# Nanobody edits at a helical surface of LuxU

A helical surface that places exposed hydrophobic side chains beside carboxylates and serine hydroxyls poses a chemical problem: a binder must displace water from it without leaving polar groups unpaired. The site examined here, on the Vibrio phosphorelay protein LuxU, had this mixed character.

Target sequence: MKAVVNTDKIDELSRDIGEENLPMLFSIFIGELVDYAEALANGPTEQSEAEEQLKAISHSLKSSAASFGAERLCEFATRLDARYKTGEPINTDENRETMITCLHITKDEFIKLTE

Starting nanobody: EVQLVESGGGLVQPGGSLTLSCAASGFTFSTSSFAWYRQAPGKKRELVAYISSNGRTNYMDSVKGRFTISRDNAKNSVYLQMNSLRAEDTAVYYCAKPGLSGGSLLLFGNTYWGQGTLVTVSS

Computed backbone of the complex, before any changes:
């Protein structure tokens, strides 16, 4: 199982953007994680709309989670994004629950990093 | 082609106010996030303010309570209202958006930048 956060990646990010920008970027990422978790918890009940929602979130997280070293979240988002691209439906109760759980675990870890 | 065009910079006295504007084109505005960065001479570019597609905002500590970022989806424009300006706010201000992968995060290599607008706060 991947670590929730890869600190080597955070060190790399800090060098790329300047460490003075990092606290605000963490706050932005935490906000994104909260927004996605709320959207999934309160999202549409129509299968096609729910499918599009989960696809969009997975695709976005593949990039943003990788950049922050959120490797567990990135791994799951990447798997869903890849399955969607092969034409497989991804919106299941299991996948939604797993994504929501990963979002909360990741959010909690990044909140600790801002303390 | 993605374009971000800043305007509204100028010379202002300490304690004064300015409103910066960023006109955006070449992409779907309403689903994108935006940020204002600034760069003073000899310093690294700083992230000043952020606004998500759903209106969530974040600010650097030194500008909280003085600066307000906003967006107008009908005009495809982003704004930075700057009040109680200080000499330390002197910089070139850049409008920015995330690149093709979307997301709400502004990371180097995947960020589109405007040309910048100069703000000078001087007695």
């Amino acid at each position: 199982m991947k670590a929730v956060v890869n600190t080597d990646k955070i060190d790399e990010l800090s060098r790329d953007i300047g460490e003075e920008n990092l606290p605000m970027l963490f706050s932005i990422f935490i906000g994104e994680l909260v927004d996605y978790a709320e959207a999934l918890a309160n999202g549409p009940t129509e299968q096609s709309e729910a499918e599009e929602q989960l696809k969009a979130i997975s695709h976005s997280l593949k990039s943003s989670a990788a950049s922050f070293g959120a490797e567990r979240l990135c791994e799951f988002a990447t798997r869903l994004d890849a399955r969607y691209k092969t034409g497989e439906p991804i919106n299941t109760d299991e996948n939604r629950e797993t994504m929501i759980t990963c979002l909360h675990i990741t959010k909690d870890e990044f909140i600790k990093l801002t303390e | 082609e993605v374009q971000l065009v800043e305007s509204g910079g100028g010379l202002v006295q300490p304690g004064g106010s300015l409103t910066l504007s960023c006109a955006a084109s070449g992409f779907t505005f309403s689903t994108s996030s935006f940020a204002w960065y600034r760069q003073a001479p000899g310093k690294k570019r700083e992230l000043v303010a952020y606004i998500s597609s759903n209106g969530r905002t974040n600010y650097m500590d030194s500008v909280k309570g003085r600066f307000t970022i906003s967006r107008d989806n009908a005009k495809n424009s982003v704004y930075l209202q700057m009040n109680s300006l200080r000499a330390e706010d002197t910089a070139v201000y850049y409008c920015a958006k995330p690149g093709l992968s979307g997301g709400s995060l502004l990371l180097f290599g995947n960020t589109y930048w405007g040309q910048g607008t100069l703000v000078t706060v001087s007695s």

All structures and effects on binding were computed predictions rather than measurements. A script chose the edits, and each candidate was compared with its parent sequence, the best design at that point. Edited residues always belonged to the nanobody, and numbering ran sequentially along each chain rather than by an antibody scheme.

## Candidate 1

The edits were Tyr50 to Arg and Asn54 to Ser in CDR2, with Gly103 to Arg and Phe108 to Trp in CDR3. On the target, Tyr50 had contacted Ile28, Asn54 had hydrogen-bonded to Asp35, Gly103 had grazed Glu32 and Ser60, and Phe108 had met Ile17. The candidate greatly underperformed in silico. No reliable complex emerged, so the cause could not be localized.

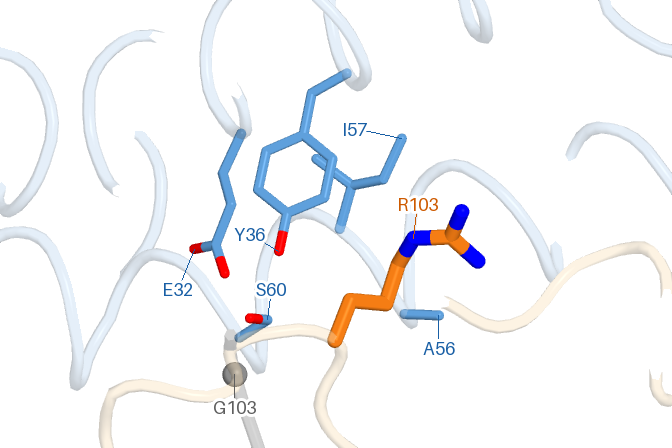
Gly103 to Arg near target Glu32, Tyr36 and Ser60, with the old residue gray, the new one orange and the target's residues blue. Only one of the repeated predictions is pictured each time, with dashes for its possible hydrogen bonds; the text counts only contacts that most of the models share.

## Candidate 2

Tyr50 to Val shortened the side chain against target Ile28, while Leu107 to His altered a residue with no consistent partner. The modelled interface deteriorated sharply. The nanobody could not be placed with confidence, possibly because valine covered less surface than the aromatic ring.

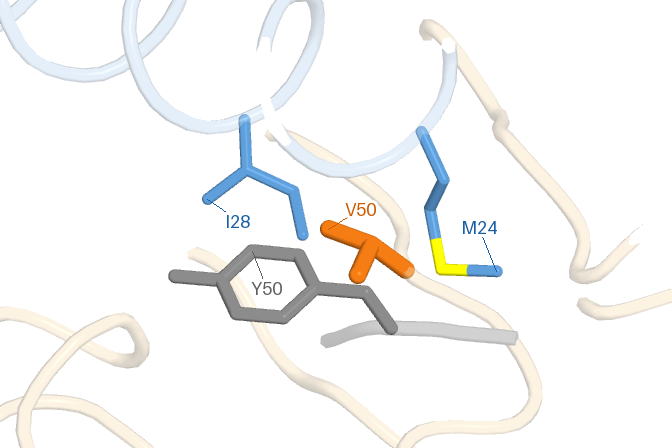
Tyr50 to Val beside target Met24 and Ile28.

## Candidate 3

Asn58 to Leu changed a residue lying against target Met24 and Ile28, and Leu106 to Tyr changed one without a stable contact. By the model, this candidate was less likely to bind. Leu58 met target Ser27 and Ile28, while Tyr106 reached Leu13, Leu25, Ser67, Phe68 and the Ser64 backbone of LuxU. These added contacts did not explain the decline.

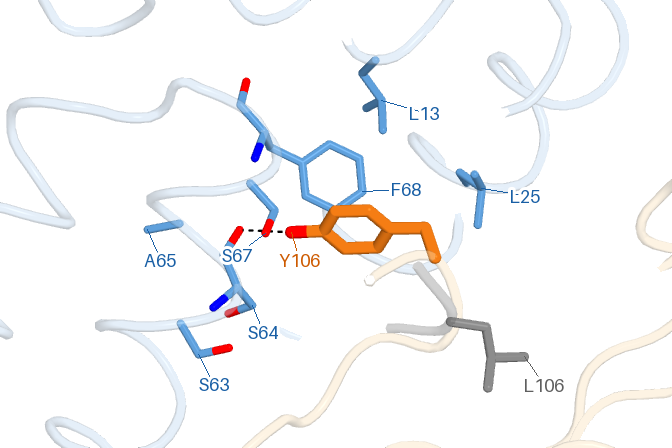
Leu106 to Tyr among target Leu13, Leu25, Ser64, Ser67 and Phe68.

## Candidate 4

Ser101 to Gly, Gly102 to Ser, Ser104 to Ala and Thr111 to Val all fell in CDR3. Only Ser104 had made a firm contact, a hydrogen bond to target Glu32. The modelled interface scored about the same, and the parent sequence was kept. Ala104 rested against Glu32, suggesting that the hydroxyl was dispensable.

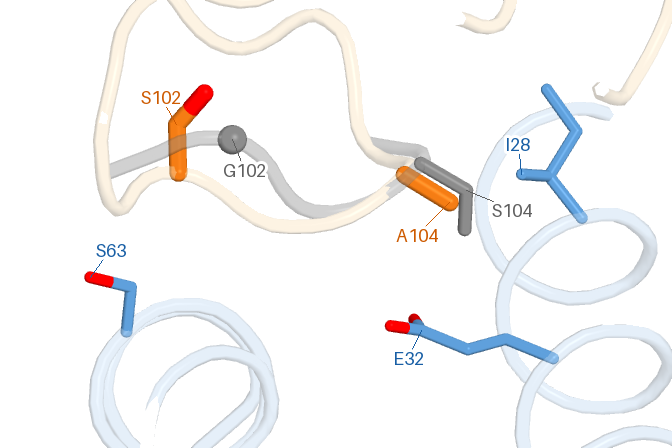
Ser104 to Ala and Gly102 to Ser, with target Ile28, Glu32 and Ser63.

## Candidate 5

Tyr50 to Ile and Asn54 to His replaced partners of target Ile28 and Asp35, alongside Ser101 to Thr and Leu107 to Thr at scarcely engaged positions. The candidate was far less likely to bind, by the model. Its placement was uncertain, as in both earlier candidates lacking a ring at position 50.

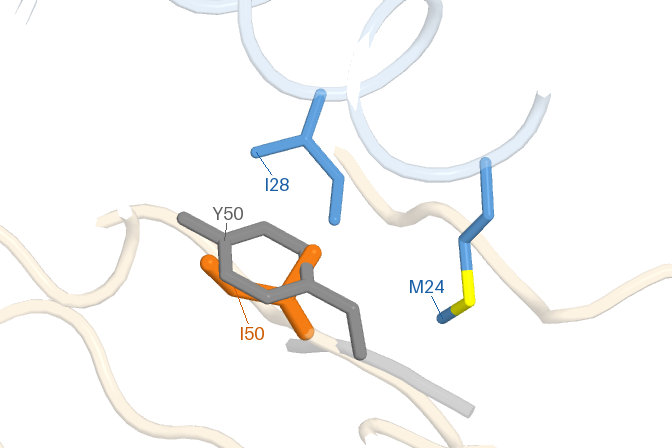
Tyr50 to Ile beside target Met24 and Ile28.

## Candidate 6

This candidate combined Tyr50 to Phe, Asn58 to Thr, Tyr59 to Phe and Gly103 to Tyr. Tyr50 and Asn58 had together covered target Met24 and Ile28, whereas the other two had made only glancing contacts. It roughly matched the parent sequence in silico and was not adopted. Phe50 and Thr58 preserved the packing, and Tyr103 met target Ser63 and Ser64. The ring at position 50 therefore seemed more important than its hydroxyl.

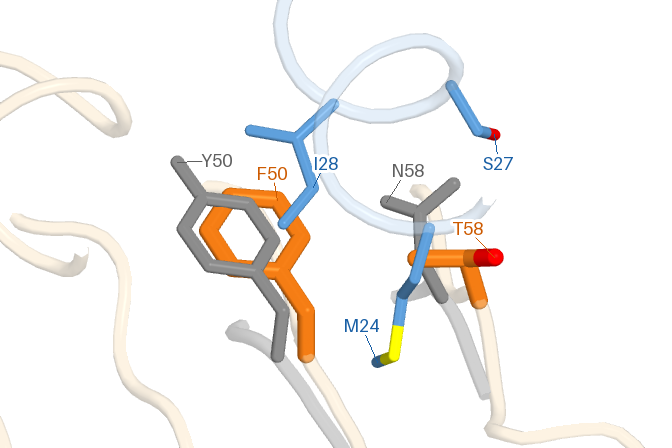
Asn58 to Thr and Tyr50 to Phe, with target Met24, Ser27 and Ile28.

## Candidate 7

Tyr59 to Pro altered a residue that brushed target Met24, and Leu107 to Lys altered one with no regular partner. The modelled interface deteriorated markedly. The nanobody shifted, and its framework residues Arg45 and Leu47 lost their backbone hydrogen bonds to target Asn21. Proline may have distorted the backbone, or lysine may have been unwelcome near hydrophobic surface.

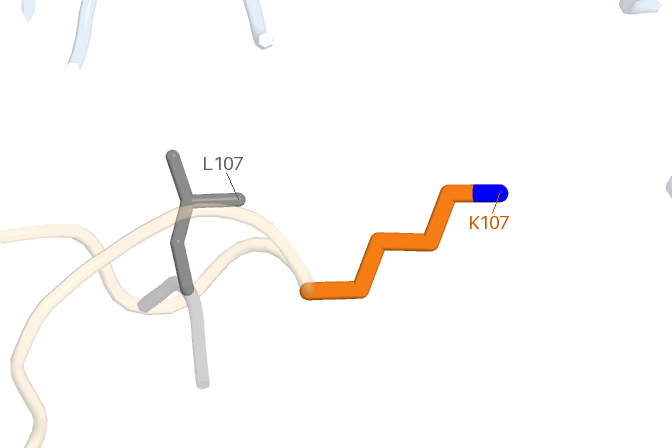
Leu107 to Lys, with the parent superimposed on the new pose and no target residue near enough to draw.

## Candidate 8

Arg56 to Asn replaced a residue salt-bridged to target Asp35, and Leu105 to Trp enlarged one nestled against target Ile28, Phe29 and Ser64. The pair underperformed by a wide margin in silico. Asn56 offered Asp35 only a neutral hydrogen bond, Trp105 retained only Ile28, and nanobody Arg45 and Ser104 lost hydrogen bonds. Both lost charge and excess bulk were plausible causes.

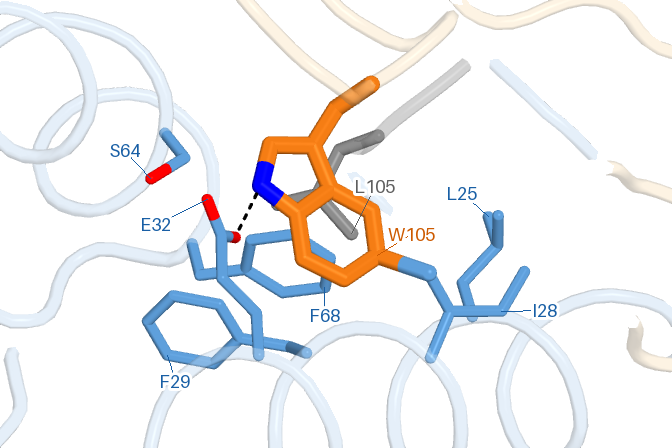
Leu105 to Trp among target Ile28, Phe29, Glu32 and Ser64.

## Candidate 9

Gly103 to Ser changed a residue that skimmed target Glu32 and Ser60, while Ser104 to Ala changed one hydrogen-bonded to Glu32. The candidate outperformed its parent in silico and became the parent sequence, carrying both edits forward.

Neither new residue held a persistent contact, but CDR3 appeared to have rearranged. Nanobody Leu107 now met target Ile17, and nanobody Leu105 had left its hydrophobic partners. The benefit may thus have come indirectly, through loop shape.

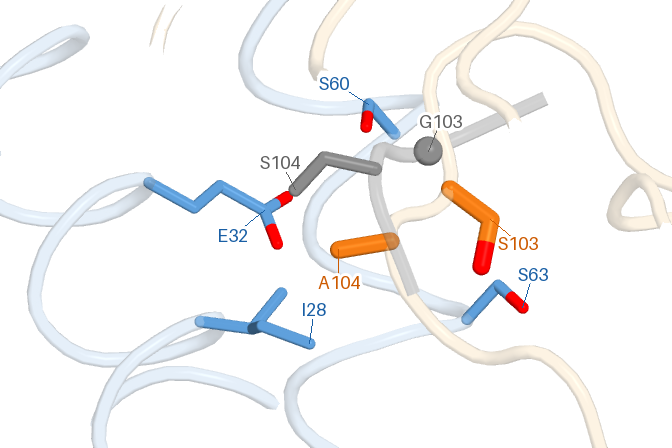
Ser104 to Ala and Gly103 to Ser, with target Ile28, Glu32, Ser60 and Ser63.

## Candidate 10

The edits were Arg56 to Lys, Tyr59 to His, Ala104 to Ser and Phe108 to His. Arg56 had engaged target Gly31 and Asp35, and Phe108 had leaned on target Asp16. Binding became much less likely, by the model. Lys56 kept the salt bridge but lost Gly31, and His108 disengaged, hinting that packing mattered as well as charge.

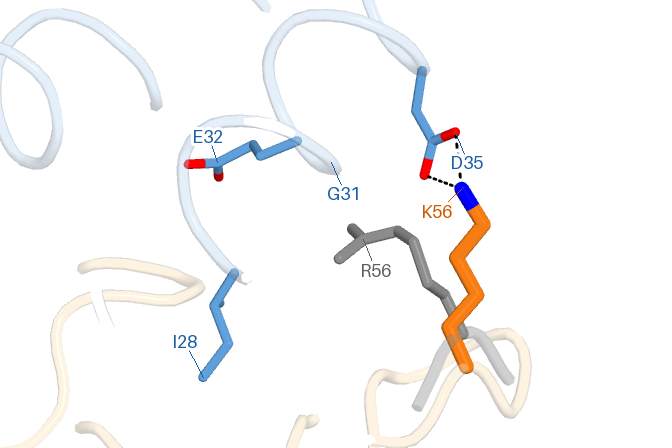
Arg56 to Lys near target Gly31 and Asp35.

## Candidate 11

Tyr50 to Arg and Leu107 to Phe replaced partners of target Ile28 and Ile17, respectively, while Ser101 to Trp and Leu105 to Ile affected marginal contacts. The candidate underperformed severely in silico. No dependable pose was found, again consistent with a need for an aromatic residue at position 50.

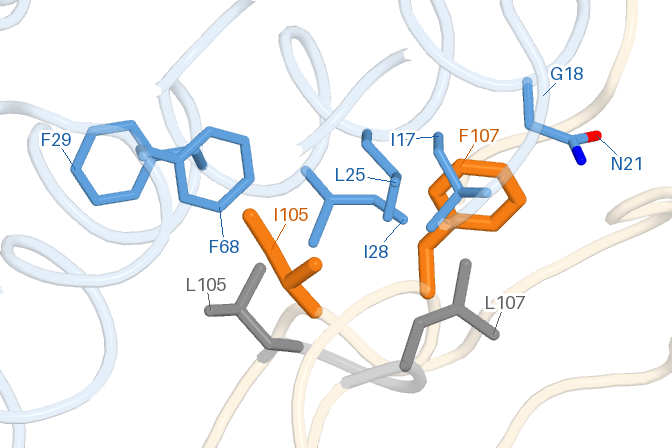
Leu105 to Ile and Leu107 to Phe, superimposed on the parent's pose, with target Ile17, Leu25, Ile28 and Phe68.

## Candidate 12

Gly102 to Ser altered a residue whose backbone hydrogen-bonded to target Ser60, and Phe108 to Ser removed the ring beside target Asp16. The modelled interface deteriorated. Ser102 only brushed target Ile28 and Glu32, and Ser108 found no partner, so the two lost contacts probably went uncompensated.

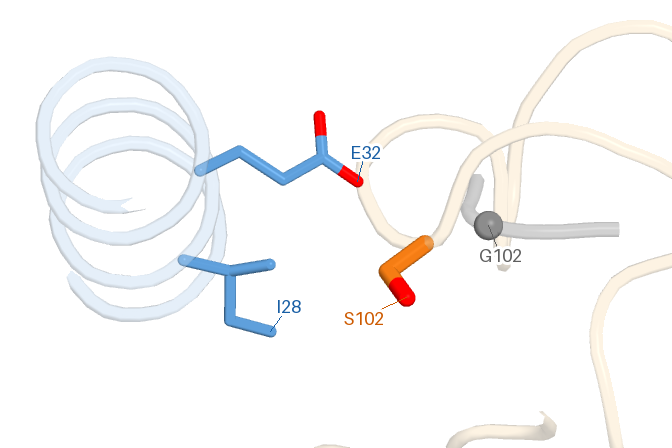
Gly102 to Ser near target Ile28 and Glu32, with the parent superimposed on the new pose.

## Candidate 13

Tyr50 to Phe, beside target Ile28, came with Tyr59 to Gly, Ser101 to Tyr and Leu105 to Asp at lightly touching positions. The model judged this candidate less likely to bind. Phe50 retained Ile28 and Tyr101 met target His59 and Ser63, but Asp105 had no steady partner and both framework hydrogen bonds to target Asn21 disappeared. No single edit could be blamed.

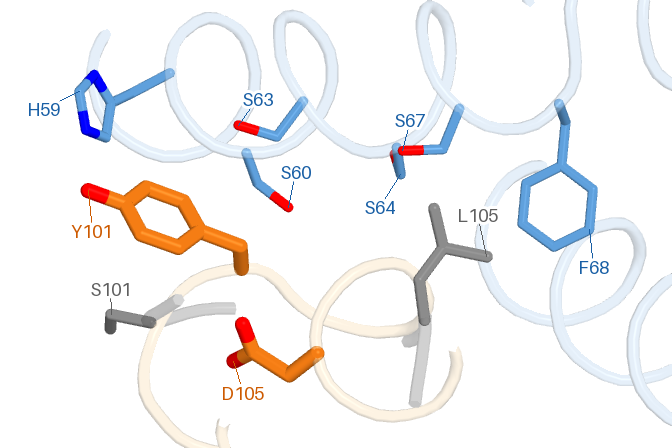
Ser101 to Tyr and Leu105 to Asp, with target His59, Ser63, Ser67 and Phe68.

## Candidate 14

The edits were Ser52 to Asn, Gly102 to Ser, Leu105 to Ala and Thr111 to Leu. Gly102 had hydrogen-bonded to target Ser60 and Leu105 had grazed target Ser63, while the others had lacked regular contacts. The modelled interface improved, and all four edits entered the parent sequence.

Asn52 added a hydrogen bond to target Asp35, and Ser102 lay against Ser60. Although Ala105 and Leu111 made no lasting contact, nanobody Asn58, Leu106 and Leu107 gained the target's Ser27 backbone, Ile28 and Leu25, respectively. Together these gains apparently outweighed the loss of framework contacts with target Asn21 and Leu25.

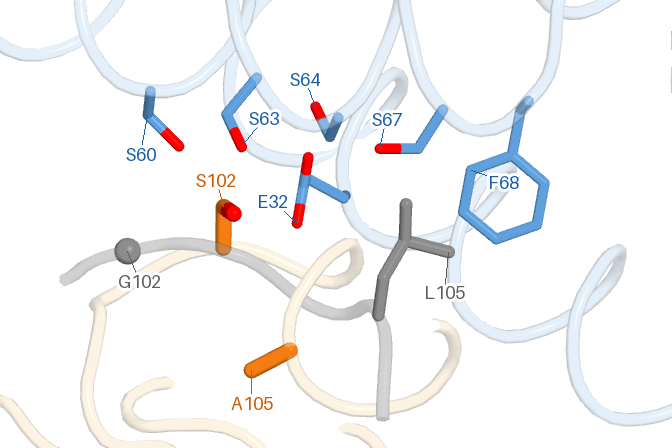
Gly102 to Ser and Leu105 to Ala, with target Glu32, Ser60, Ser63 and Phe68.

## Candidate 15

Asn52 to Tyr and Ser102 to Thr changed partners of target Asp35 and Ser60. Leu106 to Tyr and Leu107 to Met changed the pair covering target Leu13, Leu25, Ile28, Ser67 and Phe68. In silico, the candidate underperformed heavily. Tyr52 left Asp35 for target Ile28 and Gly31, Tyr106 turned to target Ser63, and Thr102 and Met107 disengaged. Uncovering the hydrophobic patch probably cost more than the restored framework hydrogen bonds returned.

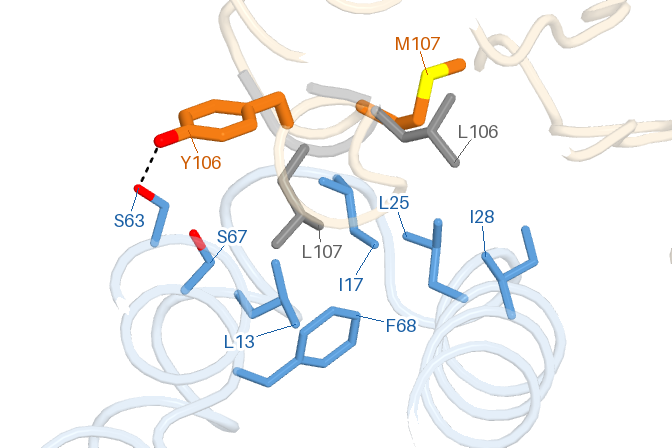
Leu107 to Met and Leu106 to Tyr, with target Leu13, Leu25, Ser63 and Phe68.

## Candidate 16

This candidate carried Asn54 to Gly, Asn58 to Asp, Leu107 to Ile and Asn110 to Asp. Asn54 and Asn58 had hydrogen-bonded to target Asp35 and Ser27, Leu107 had occupied the hydrophobic patch, and Asn110 had been unengaged. It was less likely to bind, by the model. Asp58 still bonded to Ser27, but Gly54 lost Asp35 and Ile107 lost target Leu25. Added negative charge may also have suited this acidic site poorly.

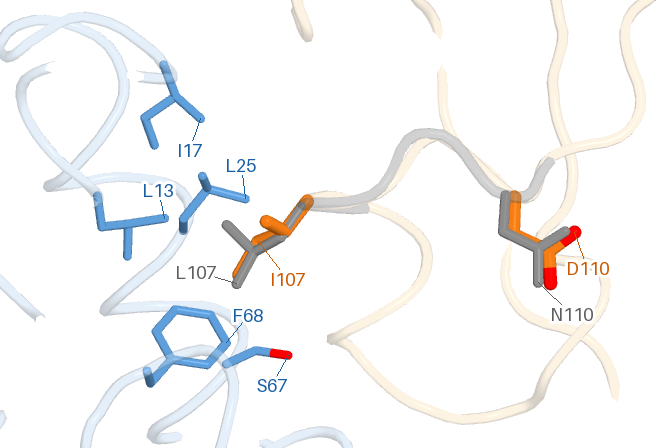
Leu107 to Ile and Asn110 to Asp, with target Leu13, Leu25, Ser67 and Phe68.

## Candidate 17

Tyr59 to Arg and Ser102 to Ala accompanied Ser103 to Asp and Leu107 to Lys. In the parent sequence, Ser103 hydrogen-bonded to target Glu32 through both backbone and side chain, and Leu107 sat on the hydrophobic patch. The modelled interface deteriorated drastically. No trustworthy complex was obtained, plausibly because aspartate repelled Glu32 and lysine brought charge to a nonpolar surface.

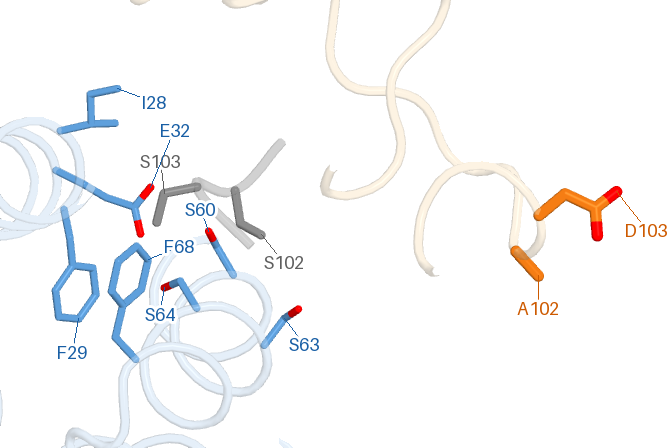
Ser103 to Asp and Ser102 to Ala, superimposed on the parent's pose, with target Glu32, Ser60 and Phe68.

## Candidate 18

Ser103 to Tyr and Leu107 to Tyr enlarged two residues that both touched target Phe68. The candidate was much less likely to bind, by the model. Tyr103 kept a hydrogen bond to target Glu32 but lost the backbone one. Tyr107 retained target Leu25 but exchanged Leu13, Ser67 and Phe68 for Ile17 and Asn21, suggesting that the rings did not fit the original arrangement.

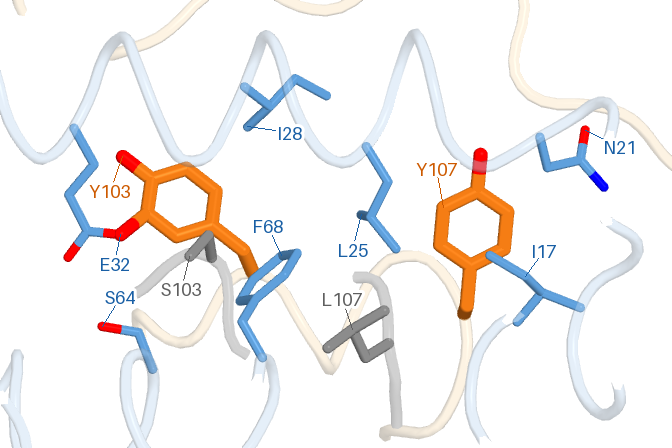
Ser103 to Tyr and Leu107 to Tyr, with target Ile17, Asn21, Leu25, Glu32 and Phe68.

## Candidate 19

Arg56 to Ser shortened the side chain spanning target Gly31, Val34 and Asp35, and Phe108 to Tyr modified the ring against target Ser67. The candidate strongly underperformed in silico. Tyr108 gained a hydrogen bond to target Lys9, but Ser56 held none of arginine's contacts, and nanobody Asn58 lost its bond to the target's Ser27 backbone. Removal of the arginine was the likelier cause.

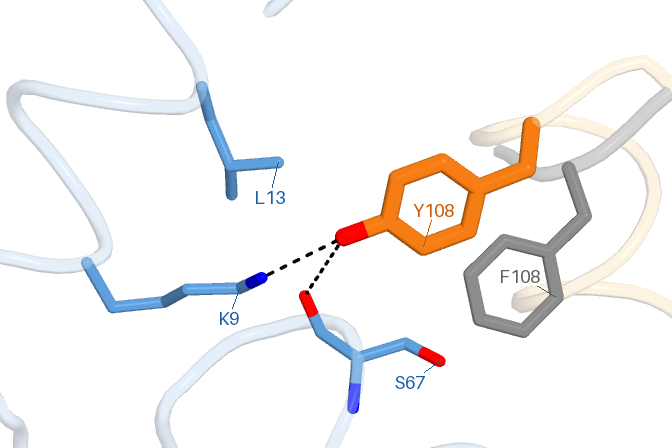
Phe108 to Tyr near target Lys9, Leu13 and Ser67.

## The final design and what the predictions favored

Candidate 14 was the overall best and far outperformed the starting nanobody in silico. It carried Ser52 to Asn, Gly102 to Ser, Gly103 to Ser, Ser104 to Ala, Leu105 to Ala and Thr111 to Leu, and its interface was predicted with confidence.

Final sequence: EVQLVESGGGLVQPGGSLTLSCAASGFTFSTSSFAWYRQAPGKKRELVAYINSNGRTNYMDSVKGRFTISRDNAKNSVYLQMNSLRAEDTAVYYCAKPGLSSSAALLFGNLYWGQGTLVTVSS

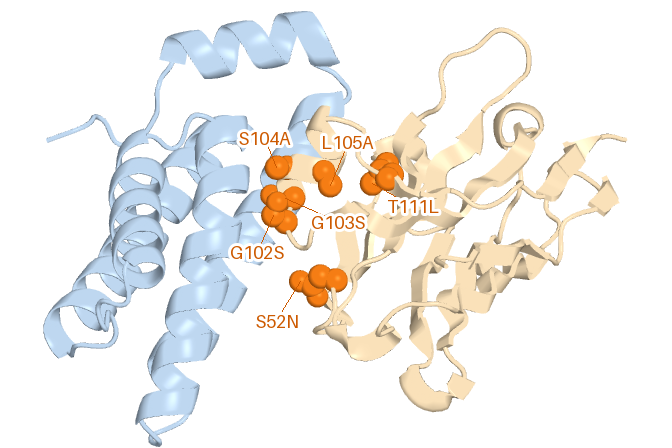
The final complex, with LuxU pale blue, the nanobody pale orange and side chains that differ from the start as orange spheres.

Because edits always came in groups, preferences at single positions remained inferences. In CDR2, the predictions favored an aromatic residue at position 50 against target Ile28, and hydrogen-bond donors around target Asp35, supplied by Asn52, Asn54 and Arg56. Arginine offered both charge and packing, and every candidate that replaced it, even with lysine, fared far worse.

In CDR3, they favored small residues at positions 102 to 105, with Ser103 bonding to target Glu32. Leucines at 106 and 107 then covered target Leu13, Leu25, Ile28 and Phe68. The predictions argued against a nonaromatic residue at 50, an acidic one facing target Glu32, and charged or bulkier replacements for the two leucines, even where these made new contacts elsewhere.